# Designing a minibinder for the helix and loop of GSUB_13070

An arginine projecting from a helix sits at the center of this site on the bacterial UPF0102 protein GSUB_13070, with more arginines beside it and a proline-valine loop nearby.

Target sequence: MSRERRSLGEWGERQAETYLRDKGWRILERNMRTPVGEIDLVAQAGRDLVFVEVKTRRSDAFGVPQEAVGLRKQRQILRAAQWYLLQRGKTGFQPRFDVVAITADGEIPRFEHIVDAFGA

Starting minibinder, 92 residues: MTEEQREEIKALARELYPTVMEAAGGSSNRKLIDSYFVPLGSNLIIKLAEAKGLSDDEGREHMNELEDVFFAIYEADKAAAGITDEEEEAAQ

Computed backbone of the complex, before any changes:
Amino acid sequence: MSRERRSLGEWGERQAETYLRDKGWRILERNMRTPVGEIDLVAQAGRDLVFVEVKTRRSDAFGVPQEAVGLRKQRQILRAAQWYLLQRGKTGFQPRFDVVAITADGEIPRFEHIVDAFGA
Amino acid sequence: MTEEQREEIKALARELYPTVMEAAGGSSNRKLIDSYFVPLGSNLIIKLAEAKGLSDDEGREHMNELEDVFFAIYEADKAAAGITDEEEEAAQ
Repeated sequence: MSRERRSLGEWGERQAETYLRDKGWRILERNMRTPVGEIDLVAQAGRDLVFVEVKTRRSDAFGVPQEAVGLRKQRQILRAAQWYLLQRGKTGFQPRFDVVAITADGEIPRFEHIVDAFGA
Repeated sequence: MTEEQREEIKALARELYPTVMEAAGGSSNRKLIDSYFVPLGSNLIIKLAEAKGLSDDEGREHMNELEDVFFAIYEADKAAAGITDEEEEAAQ
């Protein structure tokens, strides 16, 4: 991954975190790495434990849709979420899987928040 | 991954496959299959990583290989059974 893409991804994750905090969510983990997968953000929204995949792209023509999360990535996220639930003793929480898609228009982020984007 | 590690993962995938498919009732529903593969496959890799002292990055590499082999077996069985992508999608 080029330095520009890593930098854009890091910016996008910071923007997503701010966006979710502004909604009153509590960020529990950032860039969580496990032996079986990775999660961009783990957050608590009331009684929901939300695992968030952040997708960031540069501005392009308006109206270009964000790509769906493929099955391979969904499995990775599910694996890491299950690991988190067991390791943190949160097996009583209902997991939810969201996508926050960000288009960078200069320094201005445009958000598309896809609630409950995938699951079991 | 070394060739020995890859062969070990192939053996694990072959052992895991009938267990997952039996639990899923022989379904071609990918979400149902995933619901059994994810916890069972992850547990195998977590135990393997602990036993061998693998880093998280190494664990994920092994996990990715397990998934690749598991679903290669599934795709071969789907093809042998004559199940089309359309039939599989309809089962979701």

All structures and binding changes here are computational predictions, not experimental observations.

That arginine is target R75, flanked by R72 and R79, and the target loop is P35 and V36. The binder meets both features with helices 2 and 3. Substitutions always refer to the binder, and each mutant is compared with the parent sequence, meaning the best design so far.

## Charged residues along helices 2 and 3

The first mutant is R60P/E67A, in helix 3. Binder R60 lies along the target loop, hydrogen bonding to its backbone and pairing with target E38, while binder E67 forms salt bridges with target R75 and R79. Predicted affinity is far lower, and the binder cannot be placed reliably. Proline may disrupt the helix and alanine cannot pair with arginine, but their effects are not separable.

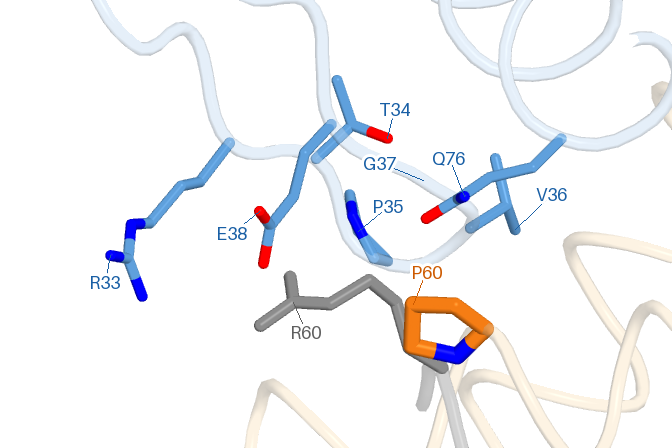
R60P beside target R33 through E38 and Q76, with the old side chain gray, the new one orange and target residues blue. These views use one predicted model apiece and draw its polar contacts as dashes; the text counts only contacts that most of the models share.

D34Y/D56N replaces a helix 2 aspartate paired with target R75 and a helix 3 aspartate resting against target T34 and P35. Computed binding goes down. No dependable complex emerges, though losing the charge opposite target R75 is a plausible cause.

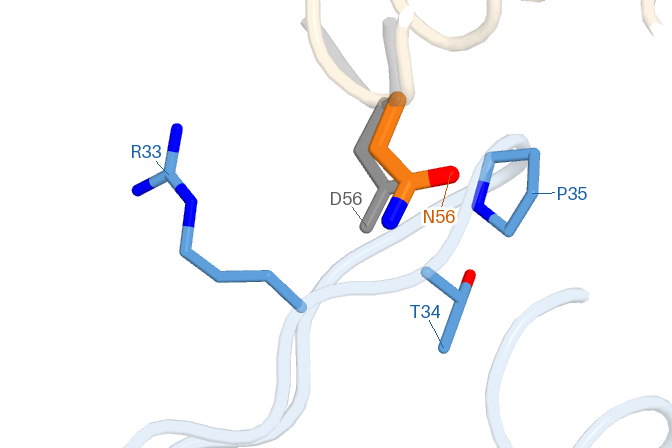
D56N near target R33, T34 and P35, overlaid on the parent's pose.

D34E, on its own, lengthens that partner of target R75 by a methylene. The result is a predicted loss, with an uncertain binding geometry. Since the charge is unchanged, aspartate's shorter reach probably matters here.

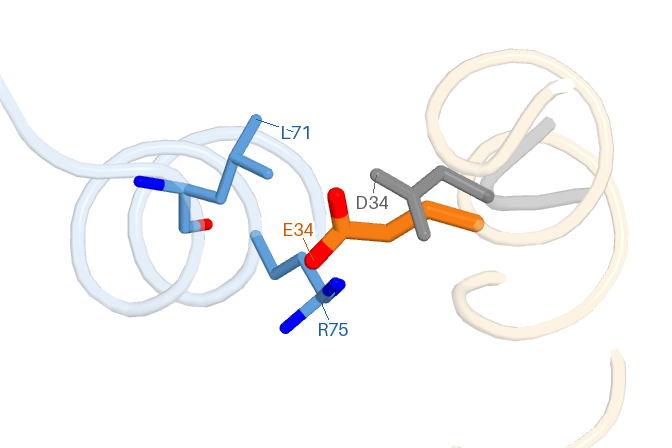
D34E near target L71 and R75, overlaid on the parent's pose.

## Helix 2 against the target helix

In V38I/P39E, the original valine sits against target L78 and R79, and the proline grazes target Q82. Predicted affinity is higher, so this becomes the parent sequence. Binder I38 also reaches target R75, while binder D34 keeps only its salt bridge there and E39 stays peripheral. Isoleucine may fill the space better, or removing proline may steady helix 2.

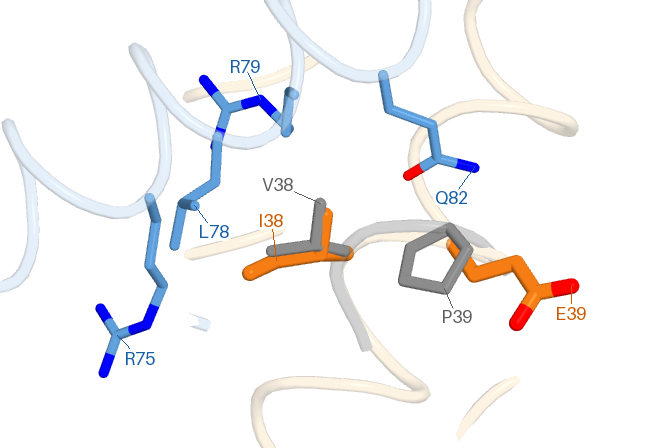
V38I/P39E with target R75, L78, R79 and Q82.

## Helix 3 and the target loop

R60L/E67G removes the arginine running along the target loop and the glutamate now paired with target R72 and R75. Computed binding drops sharply, leaving no trustworthy structure. Glycine gives up the salt bridges and tends to loosen helices, which could account for this whatever leucine does.

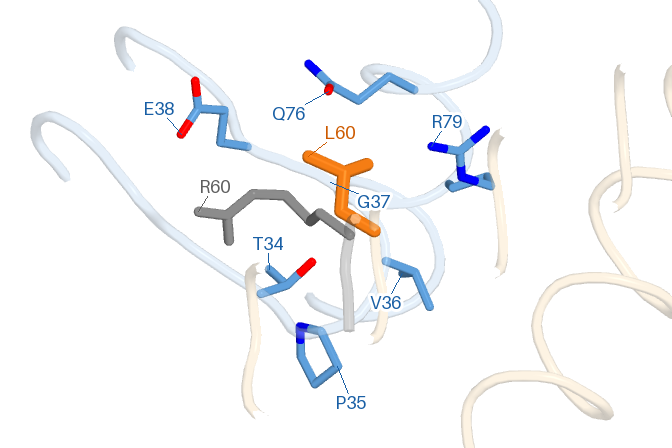
R60L with target T34 through E38, Q76 and R79.

I38L/D56E makes conservative substitutions at the residue nestled against target R75, L78 and R79 and the one touching target T34 and P35. The pair is expected to reduce affinity greatly. Without a reliable pose, contacts cannot explain why, although leucine's different branching or glutamate's extra length might fit poorly.

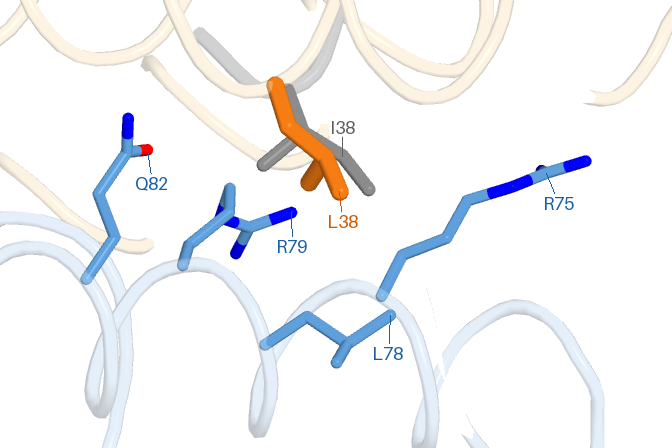
I38L with target R75, L78, R79 and Q82.

D56L/E67W puts hydrophobic residues in place of the aspartate beside target T34 and P35 and the glutamate bridging target R72 and R75. The predicted loss is large, and the binder's placement is unresolved. A bulky, uncharged ring seems a poor match for the arginine cluster.

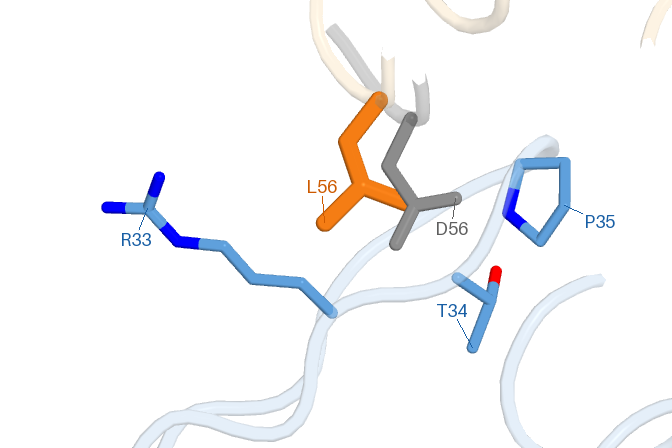
D56L near target R33, T34 and P35, overlaid on the parent's pose.

D56L/G59A combines the same replacement beside target T34 and P35 with a change to a glycine that only skims target P35. Computed binding goes up strongly, and both substitutions enter the parent sequence. Binder L56 keeps the aspartate's contacts, and binder A59 and R60 now press against target P35, although R60 loses its hydrogen bond to target T34. Nonpolar cover for the proline ring is the likely benefit. It also points to E67W as the problem in the previous mutant.

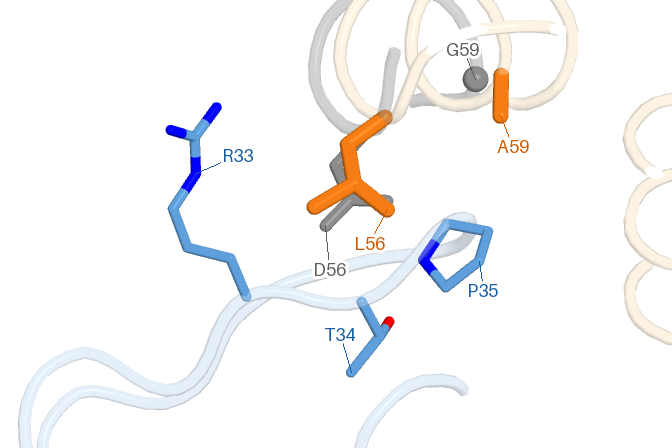
D56L/G59A with target R33, T34 and P35.

E39F/R60Y introduces aromatics where glutamate brushes target Q82 and arginine spans target P35 through E38. Predicted affinity is much lower. Binder F39 contacts target Q82 and binder Y60 hydrogen bonds to target Q76, but the salt bridge to target E38 disappears, and binder D34 and I38 no longer fit closely against target R75. The rings may be shifting helix 2 out of position.

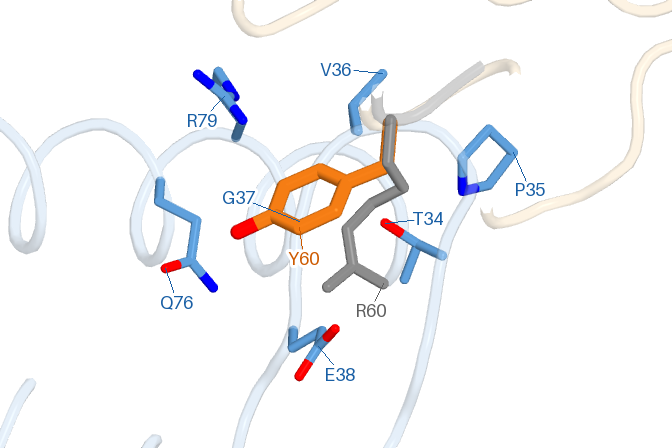
R60Y with target T34 through E38, Q76 and R79.

I38V/A59G restores starting residues, trimming a methyl from the contact with target R75, L78 and R79 and another from the contact with target P35. This gives a predicted loss. Binder V38 reaches the same residues as isoleucine, whereas G59 hardly meets the proline. That suggests the alanine methyl is useful, though both reversions may contribute.

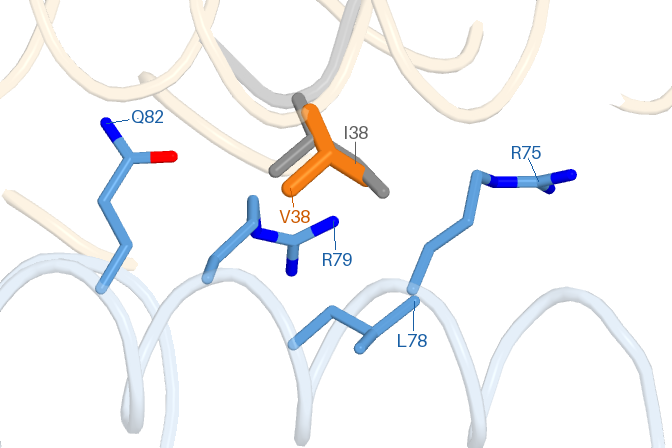
I38V with target R75, L78, R79 and Q82.

## Around the arginine cluster

E67D shortens the acid that currently pairs with target R72, R75 and R79. It is expected to enhance affinity and is carried into the parent sequence. Binder D67 keeps the bridges to target R75 and R79 but lets go of R72, and some packing elsewhere is lost, while binder N64 gains a hydrogen bond to target R79. The contacts do not clearly explain the gain; perhaps a shorter side chain costs less to hold still.

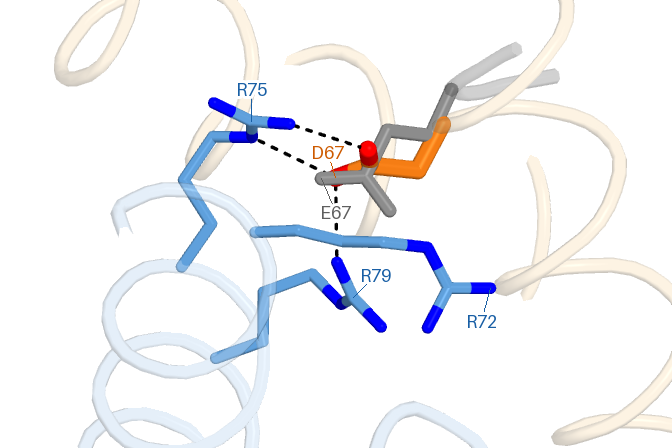
E67D with target R72, R75 and R79.

R30H/F71V alters neighbors of target R75: an arginine that brings a like charge close, and a phenylalanine lying against it. Computed binding falls steeply. Binder H30 makes no lasting contact, V71 scarcely reaches target R75, and binder D34 loses its salt bridge. Any relief of repulsion may be outweighed by losing the ring that helps position target R75.

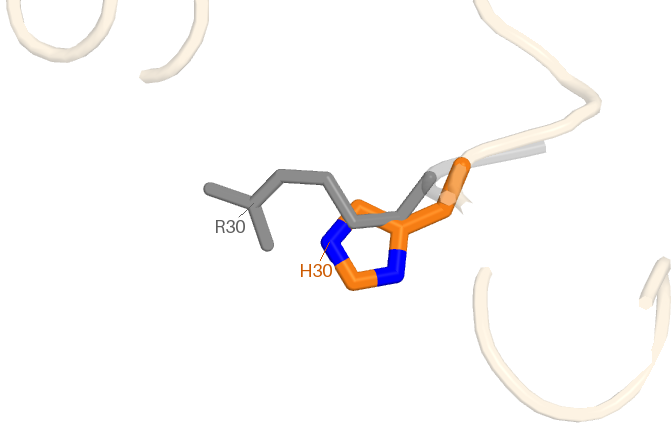
R30H, with the old binder laid onto the new pose and no target residue near enough to draw.

I38Y alone swaps the isoleucine seated against target R75, L78 and R79 for a phenol ring. A large predicted loss follows, with no convincing docked arrangement. Tyrosine is probably the wrong size and shape for a spot that accommodates compact, beta-branched residues.

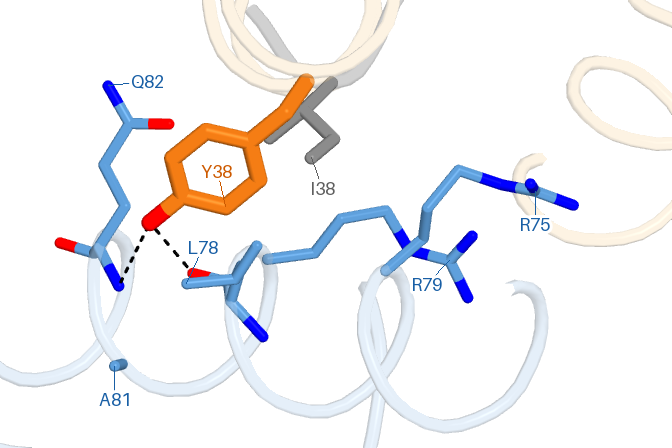
I38Y with target R75, L78, R79, A81 and Q82.

I38H/F71Y changes the same isoleucine and adds a hydroxyl to the ring beside target R75. Predicted affinity is far lower. Both new residues keep their predecessors' partners, yet binder D34 disengages from target R75. The added polarity or altered shape may disturb how that arginine is held.

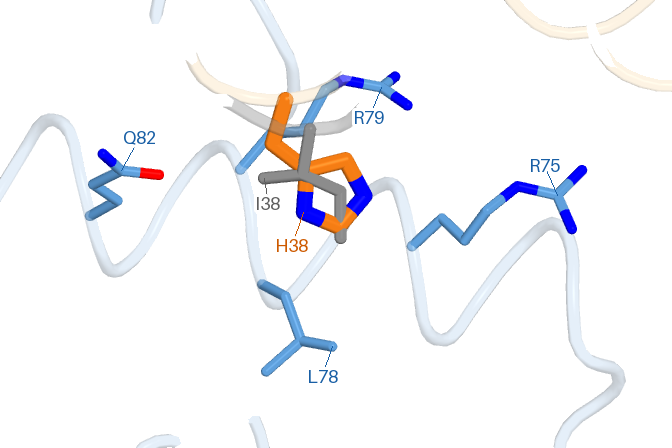
I38H with target R75, L78, R79 and Q82.

## The loop and its flanking strands

R60E reverses the charge of a residue that sits near target R33, touches target G37 and shares a backbone hydrogen bond with target P35. Computed binding is essentially unchanged, and the parent sequence keeps arginine. Binder E60 preserves those loop contacts and pairs with target R33, but now faces the like charge of target E38. With opposite charges flanking this position, the effects probably cancel.

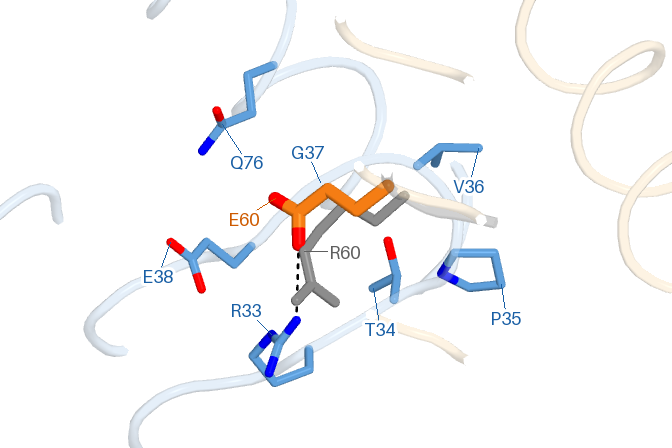
R60E with target R33 through E38 and Q76.

A59F/M63D enlarges the alanine on target P35 and puts an acid in place of the methionine lying against target V36 and R79. This is expected to reduce affinity severely, and no reliable complex is obtained. Phenylalanine may crowd the loop, while aspartate would put a charge beside the nonpolar valine; either could be responsible.

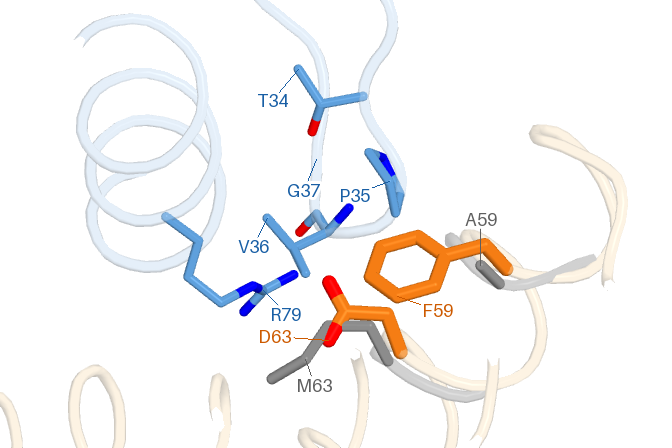
A59F/M63D near target T34 through G37 and R79, overlaid on the parent's pose.

## The whole interface

The best design is the E67D mutant, which carries V38I/P39E/D56L/G59A/E67D relative to the start. Its predicted affinity is far higher than the starting binder's, and its interface is modelled with confidence.

Final sequence: MTEEQREEIKALARELYPTVMEAAGGSSNRKLIDSYFIELGSNLIIKLAEAKGLSLDEAREHMNELDDVFFAIYEADKAAAGITDEEEEAAQ

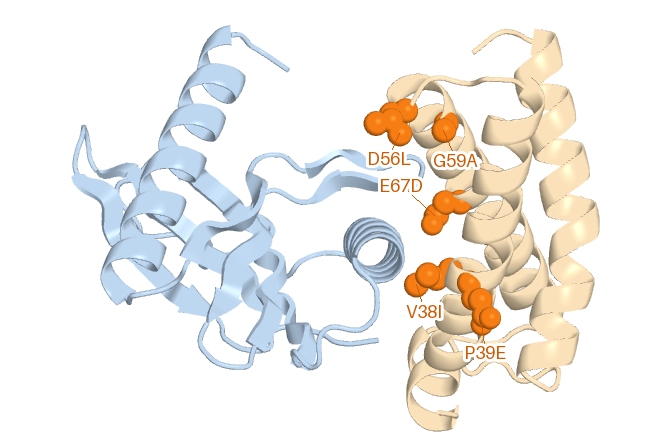
The final complex, with the target pale blue, the binder pale orange and side chains that differ from the start as orange spheres.

Opposite the target's arginines, the predictions favor short acids: aspartate outperforms glutamate at binder positions 34 and 67, each tested alone. They also favor compact, beta-branched isoleucine at 38 and, less certainly, phenylalanine at 71. Binder N64 and D68 add polar contacts to target R79 and R72, but are untested.

At the target loop, the predictions favor a nonpolar surface made of binder L56, A59 and M63, although that evidence comes from paired substitutions. Binder position 60 bonds through its backbone and accepts arginine or glutamate.

The changes to avoid, by these predictions, are rings at 38 and removal of the acid at 34 or 67. Proline, leucine or tyrosine at 60, bulk at 59 and charge at 63 are also suspect, though each appears only alongside another substitution.